Side-chain replacements in an antibody Fv against a Dialister protein

The target was the nucleotidyltransferase substrate binding protein from Dialister.

Target sequence: MEKLQVQLRQAGQTLAKFHELAVKEELSDIERDAMIHRFILSYDVLWHCAHDHLLNRHGLDAPTPKRAILDCKALGLIDEKLAEEAIVMNDLRHKATRLGQTGDDPDEVAKEVRKYDLRLQDWLKQLQEKVSG

Starting Fv, numbered sequentially along each chain: VH: QVQLVESGPGLVQPSQSLSITCTVSGFSLTDYAVHWVRQSPGKGLEWLGVIGGEGKTNYNAAFISRLSITKDNSKSQVFFKMNSLQPNDTAVYYCDRLETPSDPERYWGQGTLVTVSA VL: DVLMTQSPLSLPVSLGDQASISCRSSQTLEDDYGESLLEWYLQKPGQSPKLLIYKVSNRAYGVPDRFSGSGSGTDFTLKISRVEAEDLGVYYCFQRFYNPYTFGGGTKLEIK

Structure prediction before any mutation:
Amino acid sequence: MEKLQVQLRQAGQTLAKFHELAVKEELSDIERDAMIHRFILSYDVLWHCAHDHLLNRHGLDAPTPKRAILDCKALGLIDEKLAEEAIVMNDLRHKATRLGQTGDDPDEVAKEVRKYDLRLQDWLKQLQEKVSG
Amino acid sequence: QVQLVESGPGLVQPSQSLSITCTVSGFSLTDYAVHWVRQSPGKGLEWLGVIGGEGKTNYNAAFISRLSITKDNSKSQVFFKMNSLQPNDTAVYYCDRLETPSDPERYWGQGTLVTVSA
Amino acid sequence: DVLMTQSPLSLPVSLGDQASISCRSSQTLEDDYGESLLEWYLQKPGQSPKLLIYKVSNRAYGVPDRFSGSGSGTDFTLKISRVEAEDLGVYYCFQRFYNPYTFGGGTKLEIK
């Protein structure tokens, strides 16, 4: 089992934990905060998988999530629509990490991150397809 | 355990080509990029280039006209070739495996000294 | 290319002293989120360089907590709170934000 294949399997486990909370209609404050945190973890694990693929397979050491997304698009590892949404998710991830510092409403951030559950799954799927084949 | 070992000629005449072999163990060259760095008294540490698991290369622009990195995955070997050596190319040459910047490790070979006679 | 300028070039110390090493880049190393892809390496005599610090302030595995990194943008500092004999050698900063990746010229930490 190669390192990247192991990372993608572990990414699937991380995304599954986010999904468990994202599909619940009612969340306690603790569950809401956990869901937001799991979104951050899910985004980070996916962009790290993308980064490692670019570095190890293509010799491209993308210095930021945005550069990694753009390089993946240019190489056909993800499609253009997903690349656009991954950039938007990156902005949302930053908003989520700064909750409590910015005055943003955690309930509104929770609504926003929940919308991306299926898009994170699609990102994982597109990366898995390119690693496998 | 991850290991990289450089094997080079030691002494090279001016204007000739340098060839160094990096033999790796503990990982597959199809899964990891291998970088080349040299260290000289005059210029210190310089990154030279990289070859990825699928054979794509990126070279430092200062060296691109005379540098070629190739590999043989089945032998676990990476080949570094640099043409038109001059005395200021005298350096210790390293191959290394550089990991992600978010949780990096870097595995260096021991280096091989290449001297270009004056 | 991004020029990485270290100072001082040589830093004589007594054991137990604090040491401070500066690295300045000719361009910002910050990503869109304020993180800088700046690493510190120690090369002991006869050895290959070893990673000490990544992303400015994160200690690599096994690196003692007397090593700390700080800085942002173009100005970075490595501090050693109490220098031990095993800390002697040459310190290099390294940027991996721009291709080609570049190293600083080195700072030799040595006994007075």

All structures and outcomes described here are a model's predictions, plausible but untested by experiment.

The first trial combined heavy-chain A33V/T100I with light-chain F97W, and computed binding fell sharply. In the parent, these residues had respectively grazed target L55 and N56, rested on target H51, and covered target P63 and T64. The variant could not be placed reliably, so contacts did not explain the loss.

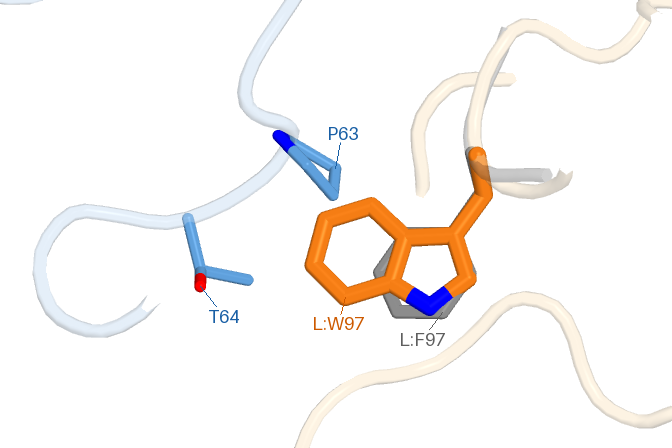
Light-chain F97W is overlaid on the parent's pose beside target P63 and T64, with the old side chain gray, the new one orange and target residues blue. Throughout, dashed lines are the polar contacts of just the one model drawn; only those that persist from model to model count as bonds in the text.

Heavy-chain G52L/K56R/S102R also greatly underperformed the starting design in silico. G52 and K56, in CDR-H2, had lain along target residues 56–59, and S102, in CDR-H3, near target W47 and H48. The larger side chains may have been hard to accommodate, but no dependable pose emerged to show this.

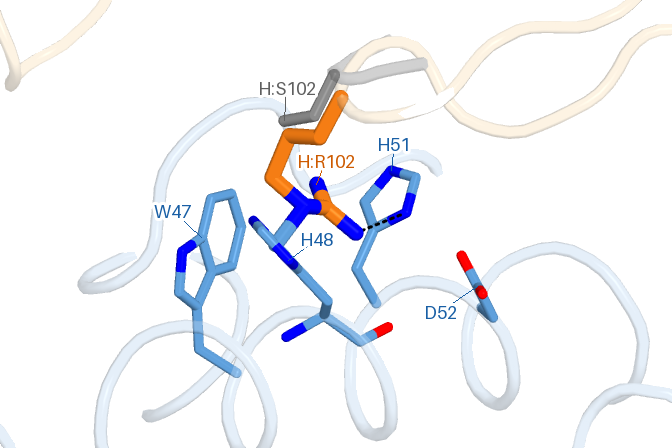
Heavy-chain S102R is shown with target W47, H48, H51 and D52.

With heavy-chain T100A/P101F in CDR-H3, computed binding rose greatly, and the variant became the parent. Both old residues had leaned on target H51. Now A100 met target D52, while F101 spread across target W47, H48, H51 and D52 and hydrogen-bonded to D52 through its backbone. A phenyl ring plausibly suited this aromatic helical surface, although neither replacement was tested alone. CDR-H1 also gained contacts, while CDR-H2 lost some, including the salt bridge from heavy-chain E54 to target R57.

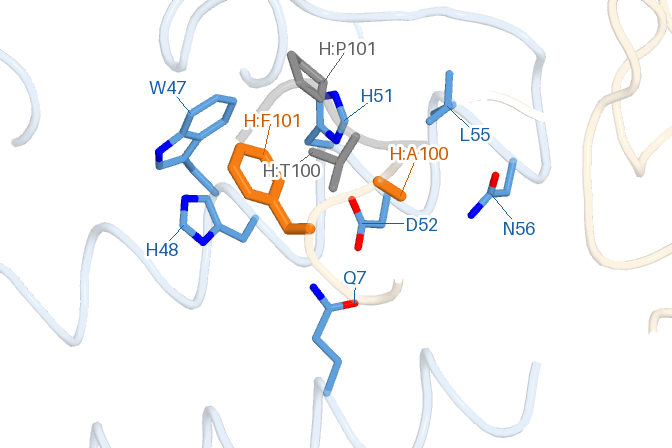
Heavy-chain T100A/P101F is shown near target W47, H48, H51 and D52, with the old binder overlaid on the new pose.

Heavy-chain E54A, in CDR-H2, made the design more likely to bind, by the model, and was carried forward. Alanine gave up contact with target H58 but kept the packing and backbone hydrogen bond with target R57. With its salt bridge already gone, the glutamate may have offered little in return for holding a charge at the interface.

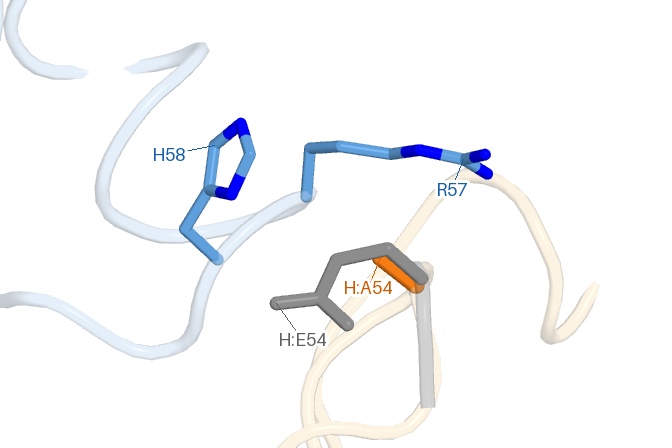
Heavy-chain E54A is shown with target R57 and H58.

The next trial joined heavy-chain Y32S/G52S to light-chain K55W, and computed binding dropped steeply. The tryptophan gave CDR-L2 a new contact with target W47. However, heavy-chain positions 32 and 33 no longer packed against target N56, heavy-chain G53 lost its backbone bond to target R57, and S52 made only glancing contact, as glycine had. Loosening around N56 and R57 probably outweighed the gain.

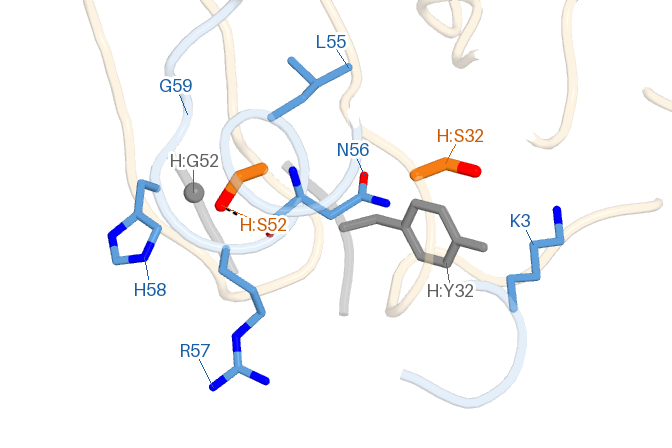
Heavy-chain Y32S/G52S is shown with target K3 and L55 through G59.

Heavy-chain F101R/D103A, in CDR-H3, left the design far less likely to bind, by the model. It removed both the ring lying against target W47, H48 and H51 and the carboxylate paired with target K3. Either loss could have mattered, and the variant had no trustworthy pose to examine.

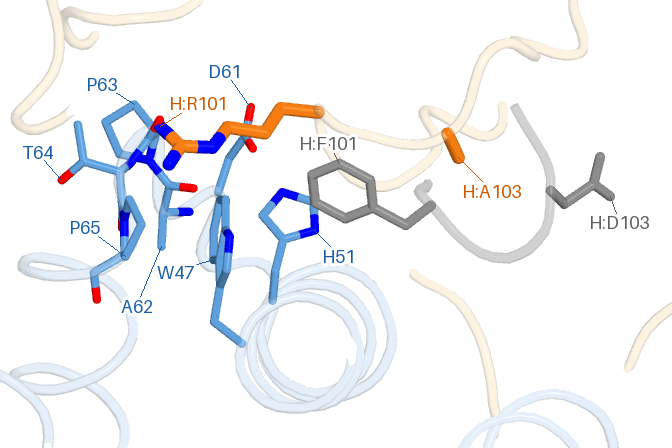
Heavy-chain F101R/D103A is overlaid on the parent's pose, with target W47, H51 and D61 through P65.

Heavy-chain D31E/E99D with light-chain Y101R underperformed badly in silico. In the parent, D31 had hydrogen-bonded to the backbone of target M1, E99 had brushed target L55, and Y101 had rested against target D61. The model settled on no convincing complex, leaving the cause unresolved.

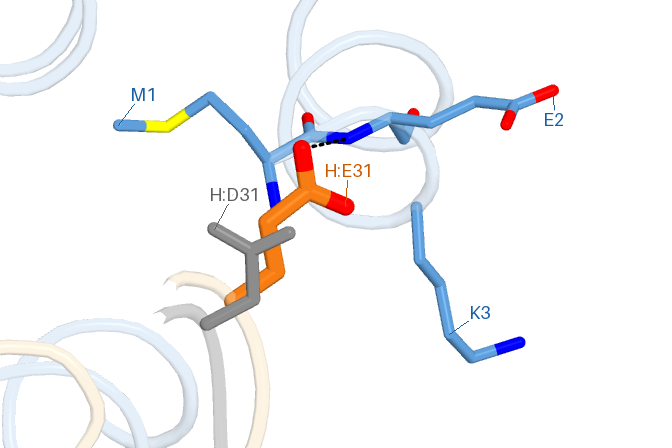
Heavy-chain D31E is shown with target M1, E2 and K3.

Computed binding went up with heavy-chain G52A/E99P/A100T, which became the new parent. In CDR-H2, alanine packed against target H58, which glycine had only skimmed. In CDR-H3, position 99 remained marginal to target L55, and the restored threonine kept the contact with target D52. Heavy-chain A33 gained a backbone hydrogen bond to target N56, while heavy-chain F101 lost its packing on target D52. The new methyl group may have filled a small gap, or proline may have stiffened its loop, but the trial did not separate these effects.

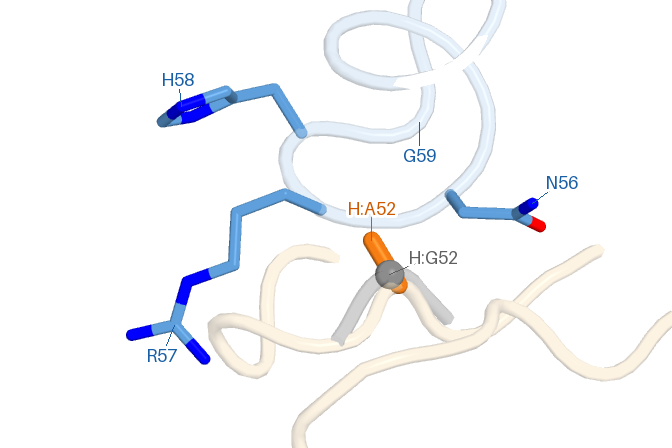
Heavy-chain G52A is shown with target N56 through G59.

Light-chain Y101N, in CDR-L3, left computed binding about level, and the parent was retained. Tyrosine had packed against target D61 and hydrogen-bonded to it, whereas the shorter asparagine scarcely reached it. Those contacts apparently added little, perhaps because light-chain R96 also engaged that aspartate.

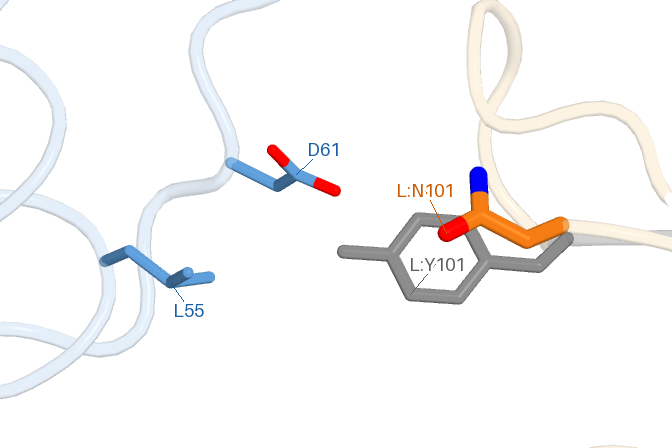
Light-chain Y101N is shown with target L55 and D61.

Pairing heavy-chain A52L with light-chain Y33W made binding much less likely, by the model. Leucine touched more of the target, from R57 to G59, but heavy-chain A33, G53 and A54 lost backbone bonds to target N56 and R57. In CDR-L1, tyrosine had hydrogen-bonded to target D91 and lain against H94, whereas tryptophan lay on target T64, P65 and K66. At both sites, new packing seemed a poor exchange for hydrogen bonds, though either replacement could have driven the loss.

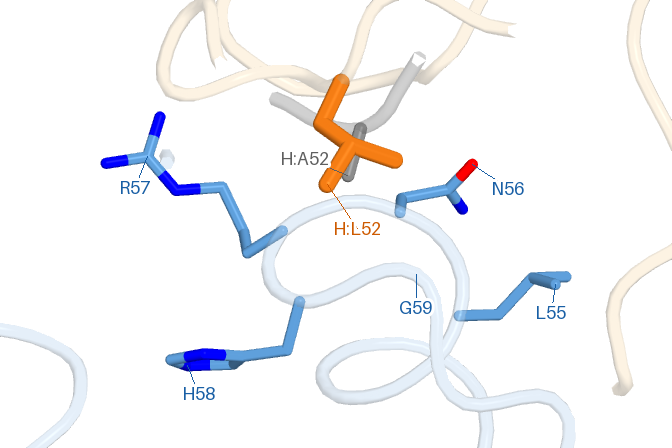
Heavy-chain A52L is shown with target L55 through G59.

On its own, heavy-chain G53Q sent computed binding far down. Glycine had bonded to the backbones of both target N56 and R57. Glutamine packed against both but kept only the bond to N56, and heavy-chain T30 and A54 lost their bonds to R57 as well. The side chain probably obstructed the close approach that backbone pairing required.

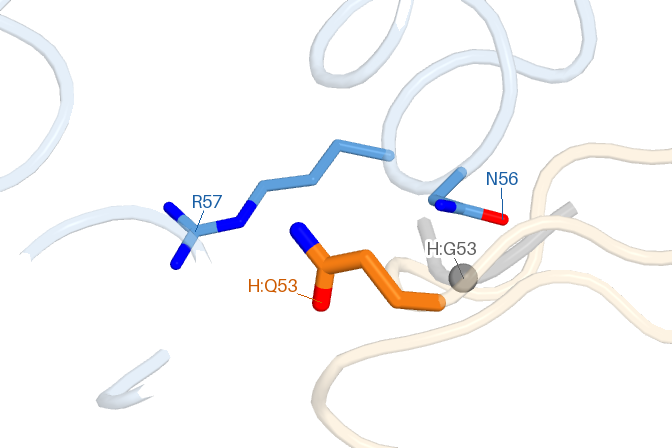
Heavy-chain G53Q is shown with target N56 and R57.

Heavy-chain D31G, in CDR-H1, performed much like the parent in silico and was not adopted. The hydrogen bond and packing with target M1 disappeared, leaving a faint contact with target N56. Chain termini are often mobile, which may explain why holding M1 counted for little.

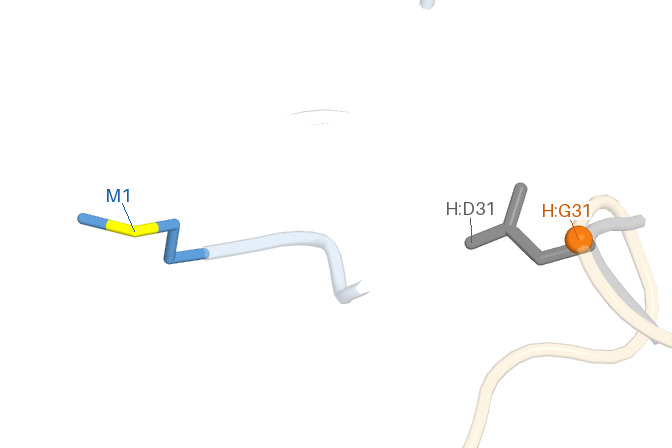
Heavy-chain D31G is shown with target M1.

After light-chain E35M, in CDR-L1, computed binding was essentially unchanged, and the parent stayed. The salt bridge to target R93 was lost and methionine found no lasting partner, while heavy-chain D103 gained packing against target K3. The ion pair may barely have repaid the cost of taking its charges out of water.

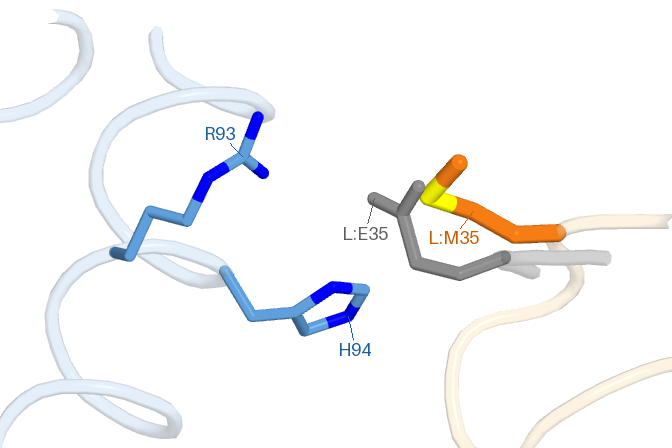
Light-chain E35M is shown with target R93 and H94.

Heavy-chain T30S/A33L/P99V underperformed by a wide margin in silico. S30 kept the backbone bond to target R57, L33 still paired with the backbone of target N56 and added packing on L55, and V99 only grazed L55. Position 33 lost its other hydrogen bond to N56, but such modest changes hardly explained so large a fall.

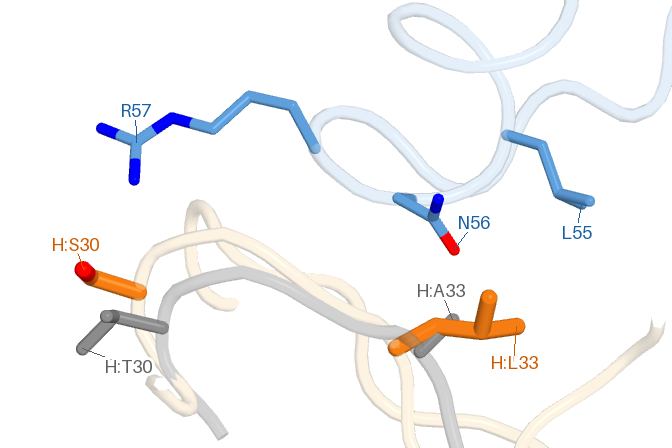
Heavy-chain T30S/A33L is shown with target L55, N56 and R57.

The best design came from the eighth trial and far outperformed the start in silico, with a confidently predicted interface. It carried heavy-chain G52A/E54A/E99P/P101F, position 100 having returned to threonine, and an unchanged light chain.

Final Fv: VH: QVQLVESGPGLVQPSQSLSITCTVSGFSLTDYAVHWVRQSPGKGLEWLGVIAGAGKTNYNAAFISRLSITKDNSKSQVFFKMNSLQPNDTAVYYCDRLPTFSDPERYWGQGTLVTVSA VL: DVLMTQSPLSLPVSLGDQASISCRSSQTLEDDYGESLLEWYLQKPGQSPKLLIYKVSNRAYGVPDRFSGSGSGTDFTLKISRVEAEDLGVYYCFQRFYNPYTFGGGTKLEIK

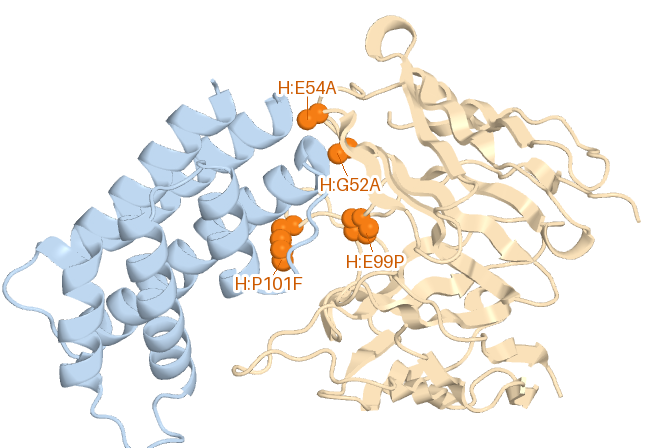
The whole final complex is shown with the target pale blue, the binder pale orange and side chains that differ from the start as orange spheres.

Against this target, the predictions favored close backbone pairing with target N56 and R57, supplied by heavy-chain T30, A33, G53 and A54 and flanked by Y32. Small heavy-chain residues suited this region: glycine at 53 and alanine at 54, each supported by a single replacement, and alanine at 33 and 52, supported only by combined ones. The predictions also favored an aromatic ring at heavy-chain 101 against target W47, H48 and H51, with heavy-chain T100 and S102 meeting target D52 and an acidic heavy-chain D103 facing target K3.

Light-chain Y33 lay at target D91 and H94, light-chain R96 at target D61, and light-chain F97 at target P63 and T64, though none was tested alone. Heavy-chain D31 and light-chain E35 and Y101 each tolerated a replacement that shed contacts. By the model, the changes to avoid were a bulky residue at heavy-chain 53 and, less certainly, anything larger than alanine at heavy-chain 33 or 52, or the loss of heavy-chain F101 and D103 together. Extra packing was not favored when it came at the expense of the backbone hydrogen bonds to target N56 and R57.